# A minibinder against a Kitasatospora RICIN domain-containing protein

The target was a RICIN domain-containing protein from an unclassified Kitasatospora.

Target sequence: MRITQKAVATLVAAASLTGGAVLNCGTASAAVPVTASLQVQSDFNNLDEYLGGEVWTRDPNLTYQVWTLTPLGNGTFTIKGTHYGKCLAAAGPGKAVTQQNCDATNLAQRWIVEPSVDATAIASVKYLDYVLQANGQDQRVTTELSVGSQNQQWTAYEK

Starting binder: MLDVDKLDGKENVFRSDGGDEVRIRVRVRLVDGRLKINVEVSTADPEVLKNPEEYLSDELLEAIREALSLGYIVSINVVNTRR

Co-folded model of the target and the binder:
Amino acid sequence: MRITQKAVATLVAAASLTGGAVLNCGTASAAVPVTASLQVQSDFNNLDEYLGGEVWTRDPNLTYQVWTLTPLGNGTFTIKGTHYGKCLAAAGPGKAVTQQNCDATNLAQRWIVEPSVDATAIASVKYLDYVLQANGQDQRVTTELSVGSQNQQWTAYEK
Amino acid sequence: MLDVDKLDGKENVFRSDGGDEVRIRVRVRLVDGRLKINVEVSTADPEVLKNPEEYLSDELLEAIREALSLGYIVSINVVNTRR
Repeated sequence: MRITQKAVATLVAAASLTGGAVLNCGTASAAVPVTASLQVQSDFNNLDEYLGGEVWTRDPNLTYQVWTLTPLGNGTFTIKGTHYGKCLAAAGPGKAVTQQNCDATNLAQRWIVEPSVDATAIASVKYLDYVLQANGQDQRVTTELSVGSQNQQWTAYEK
Repeated sequence: MLDVDKLDGKENVFRSDGGDEVRIRVRVRLVDGRLKINVEVSTADPEVLKNPEEYLSDELLEAIREALSLGYIVSINVVNTRR
């Protein structure tokens, strides 16, 4: 592959200017579902569909780590695991999230996800100010008060 | 030899044939004595999004091979910037 001729490699003005150019989310587009992994910034683990309706973080590149994010409008989404087909649901402040049969009227299954190329919080619609928090390798994910820590910052990587 | 200090935070930016910017950013975390390496490819170019590994430098590919041989975790992820 002749990458130098096809993809002209330029060191465009401070190569690190990508943040501003890729965060353009000012245009409301026709919302379509997106399939993605959800990686947490603290340890690069992925949100994982575990047995018994549990939701963990585990090493990336495992089989059950692909989620369908379906827009509901005004920046809210359902988040459905592609393996078990169940929706991510908050269980309350400090409680572990679960996988539940999808019900778009259930506010515990609605999440605020900012369209961003950078990491963002995934906030509960039902439990205001509470966000998804990873708690380490092979631990259940909880909803916790938002404090901006790296274990509360997630990137959606399209699959 | 895998050099974490030279790898973490490494960024390469270039333009694809279609004129879209392609950003490749490497970040590293040490978790329980093992390295986790995230290679993030951000672009609007559909060819690059489909085959991101074909656009990594030879230096980065060699570092990935070394990391995998040491039992470290490497993930290559894409971000579609077309909106």

No binding measurements enter this account; every structure and outcome was computed.

## The binder's periphery

The first step replaced E47, in the binder's first helix, with arginine. According to the prediction, E47R bound about as well as the starting design. The pose shifted, but neither side chain kept a steady contact with the target, which may explain why reversing the charge mattered so little. E47 stayed.

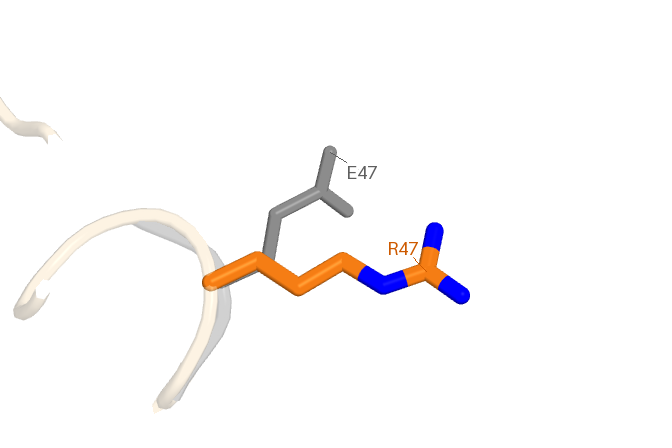
E47R, in the close-up colours of gray for the old side chain, orange for the new and blue for target residues, none of which is near enough to appear here. Each close-up shows one of several predicted models, with close polar atoms joined by dashes; the discussion ignores those that don't recur across predictions.

In the model, S16A, on the first strand, left the binder no better or worse at binding. The pose moved again, but the lost hydroxyl had no lasting partner on the target, and alanine found none. The replacement was set aside.

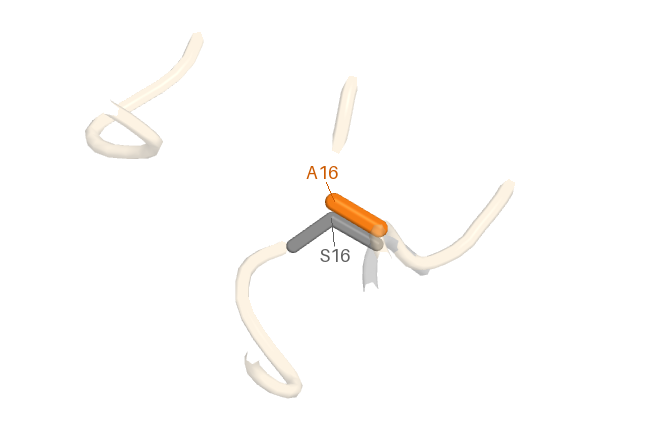
S16A, with no target residue near enough to draw.

## The strands facing target Q41, F44 and D59

Predicted binding by R27Y/R29E/V79M trailed far behind that of the starting design, and no reliable pose emerged. On the binder's second strand, R27 had hydrogen-bonded to target Q41 and R29 to its backbone. Both had rested on target F44, and R29 also on D43. V79, on the fourth strand, had touched target Y157. Removing both arginines while placing a carboxylate near D43 was a plausible cause, though no replacement could be blamed individually. All were dropped.

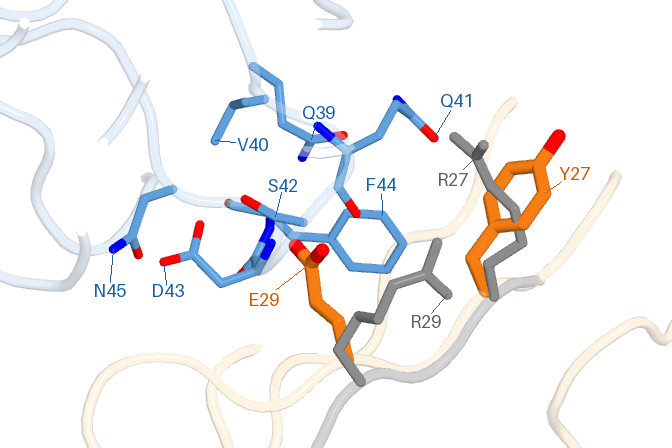
R27Y and R29E beside target Q41, D43 and F44.

Relative to the starting design, V4T/R27E/R29K made a far poorer predicted binder, also without a dependable pose. V4 lay in a loop with no steady target contact, so suspicion fell on the arginines. Lysine preserved the charge at 29, but losing both guanidinium groups may have left target Q41 without adequate partners. The set was discarded.

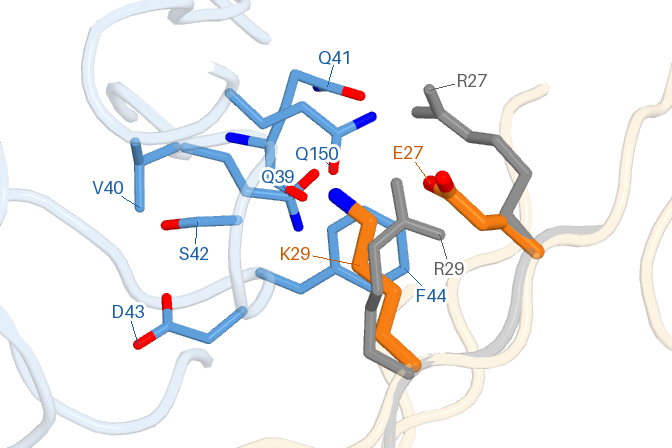
R27E and R29K near target Q41, D43 and F44.

After Y55F, predicted affinity remained level with that of the starting design. The pose shifted, but this binder loop position made no persistent target contact with or without its hydroxyl. Y55 was retained.

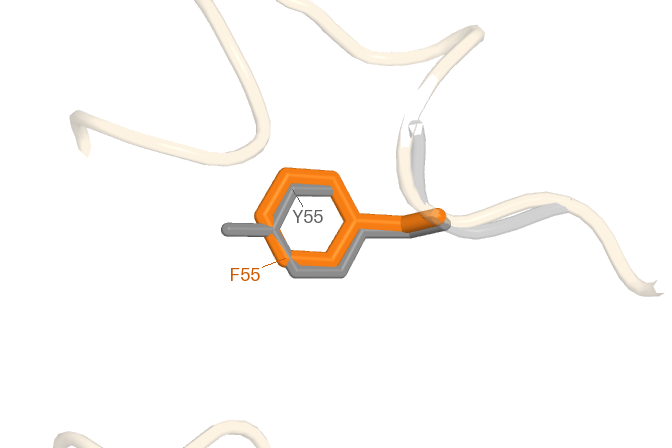
Y55F, with no target residue within drawing range.

For R15G/D17M/K36P, computed binding went sharply downward, and the binder could not be placed with confidence. R15 and D17 had no stable partners on the target, whereas K36, on the third strand, had hydrogen-bonded to target N45 and Q137 and formed a salt bridge with D59. Proline could supply none of this and, lacking a backbone NH, suits strands poorly. It was the likeliest cause, although glycine might also have loosened the first strand. None was kept.

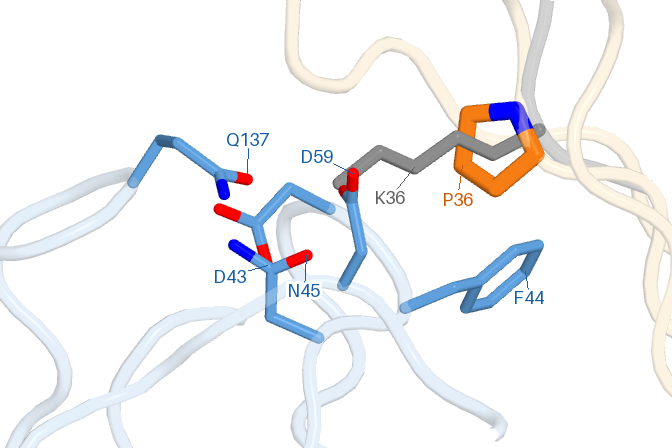
K36P beside target N45, D59 and Q137.

## The fourth strand along target P60 and Y157

The next step, N77M, was predicted to bind far worse than the starting design. Methionine lay against target Y157 as asparagine had, but the pose changed, and binder V74 lost its backbone hydrogen bond to target N61 while binder S75 left P60. The longer side chain may have displaced the strand, at a cost to contacts farther along it. N77 stayed.

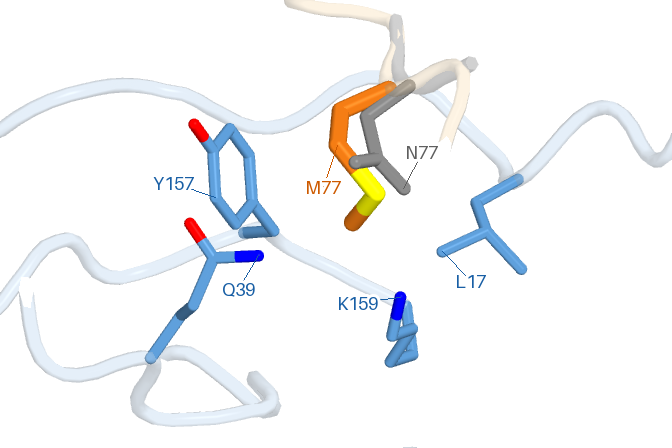
N77M beside target Q39, Y157 and K159.

In the model, I73V left the binder better at binding. Isoleucine had pressed against target D59 and P60; in the shifted pose, valine touched only P60. Trimming a methyl group perhaps let the strand settle closer, or removed nonpolar bulk from beside a carboxylate while preserving the fit to the proline ring. This variant became the best design so far.

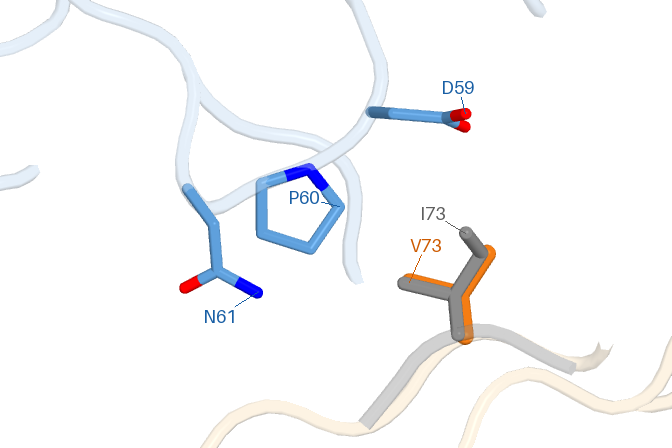
I73V next to target D59, P60 and N61.

Predicted binding after adding V79L surpassed that of the best design so far. Leucine kept the contact with target Y157, and the pose adjusted so that binder R25 formed a salt bridge with target D118, although binder E40 also came near that like charge. Leucine's longer reach may have seated this end of the sheet more favorably. V79L was carried forward with I73V.

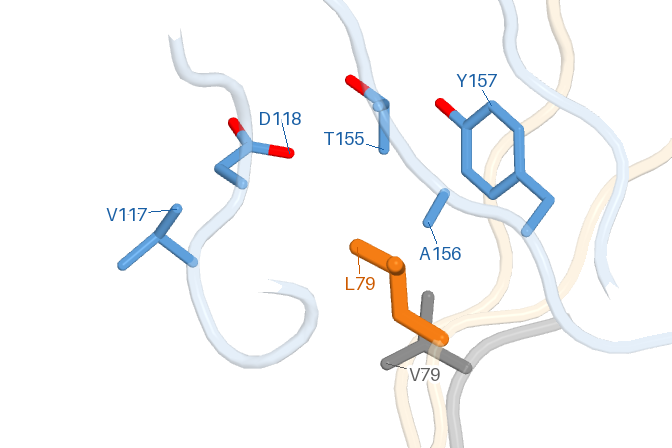
V79L among target D118, T155 and Y157.

## The sheet over target F44 and Y157

Relative to the best design so far, G18R/R29K/A67G made an equivalent predicted binder. Binder positions 18 and 67 had no steady target contacts before or after. K29 still lay against target S42 and F44, but gave up arginine's contact with D43 and its hydrogen bond to the Q41 backbone, bonding to Q150 instead. Elsewhere, binder K36 gained a hydrogen bond to the target's D43 backbone, and binder N38 gained one to target Q39 as binder S75 lost its own. These exchanges may have balanced out, and the set was not adopted.

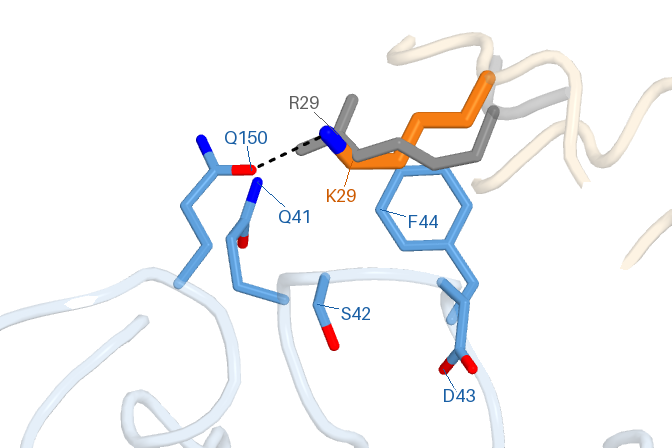
R29K near target Q41, S42, F44 and Q150.

After N38D, the binder showed a large loss in predicted affinity and had no trustworthy pose. On the third strand, N38 had touched target F44 and hydrogen-bonded to Y157. Aspartate has nearly the same shape, which pointed to chemistry as the cause: it removed a hydrogen-bond donor and put a negative charge against an aromatic ring, on a face already bearing target D43 and D118. It was rejected.

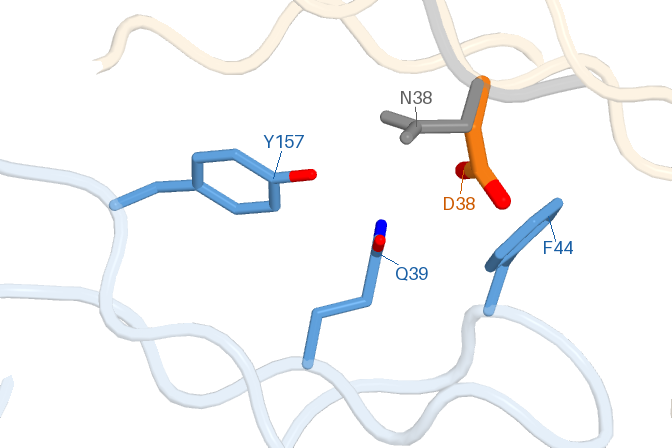
N38D beside target Q39, F44 and Y157.

For R29K/L35Y/N38R, the direction of computed binding was upward. K29 again touched target S42 and F44 and bonded to Q150, while position 35 remained without steady contact. R38 preserved asparagine's interactions, added packing against target Y157, and hydrogen-bonded to Q41, which binder R27 released as the pose shifted. Arginine suits such a site, since its flat, positive end can lie on aromatic rings while donating hydrogen bonds. It was a plausible source of the gain, but was never tested alone. All three replacements joined the best design so far.

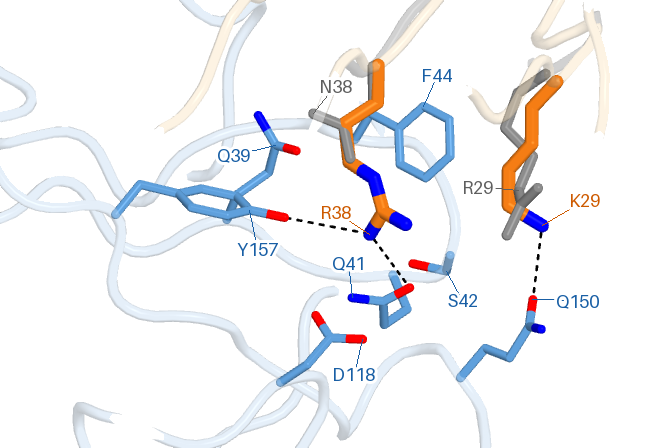
R29K and N38R among target Q41, F44, Q150 and Y157.

According to the prediction, R27E/S42A/L68R bound no differently from the best design so far. Binder positions 42 and 68 made no lasting target contact in either form. R27 had by now been resting only on target F44; glutamate did likewise and also hydrogen-bonded to Q41, without evident benefit. The set was left out.

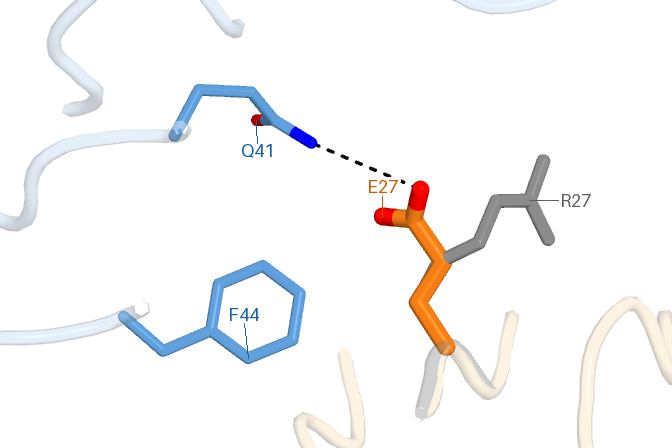
R27E with target Q41 and F44.

In the model, K29N/R38Q/N77Y left the binder far worse at binding, with no credible pose. The shorter, neutral residues at 29 and 38 may have failed to sustain the contacts with target F44, Q150, Q41 and Y157. Tyrosine also added bulk at 77, beside Y157, where methionine had already fared badly. The causes could not be separated, and all three were dropped.

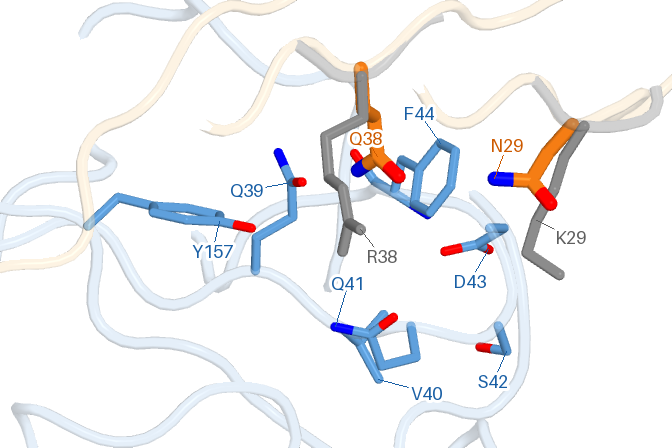
K29N and R38Q near target Q41, F44 and Y157.

Predicted binding with R27E alone resembled that of the best design so far. Glutamate again kept the contact with target F44 and bonded to Q41, while the pose shifted and binder S75 lost its hydrogen bond to target Q39. The pairing of E27 with K29, part of an earlier failure, was thus tolerated here, perhaps because R38 now engaged Q41, though other positions differed too. R27 remained.

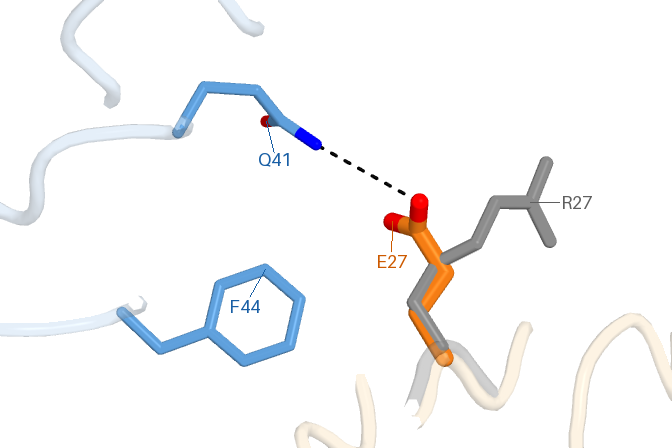
R27E as a single replacement, facing target Q41 and F44.

## The whole interface

The best design overall carried R29K/L35Y/N38R/I73V/V79L. It had a confidently modelled interface and was predicted to bind far better than the starting design.

Final binder: MLDVDKLDGKENVFRSDGGDEVRIRVRVKLVDGRYKIRVEVSTADPEVLKNPEEYLSDELLEAIREALSLGYVVSINVLNTRR

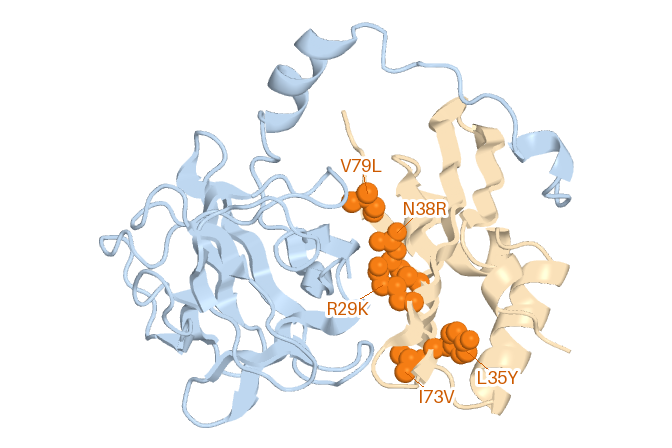
The final complex, with the target pale blue, the binder pale orange and side chains that differ from the start as orange spheres.

The predictions favored a binder sheet covering target F44 and Y157, with a hydrogen-bond donor at binder position 38; in the best design, arginine there reached both rings and Q41. Position 29 accepted arginine or lysine, and 27 tolerated either charge in the final setting. Positive side chains met the target's acids: binder R25 paired with D118, and R34 and K36 with D59, while K36 also bonded to N45 and Q137.

Along the fourth strand, the predictions favored small, nonpolar valine at 73 against target P60, compact asparagine at 77, and leucine at 79 against target S116, D118, T155 and Y157. Backbone hydrogen bonds from binder V74 to target N61 and from binder V78 to target E158 fastened this edge.

They argued against aspartate at 38 and methionine at 77 and, less certainly, against proline at 36, tyrosine at 77, or removing both arginines at 27 and 29 without another partner for target Q41. Single replacements away from the interface offered no predicted gain.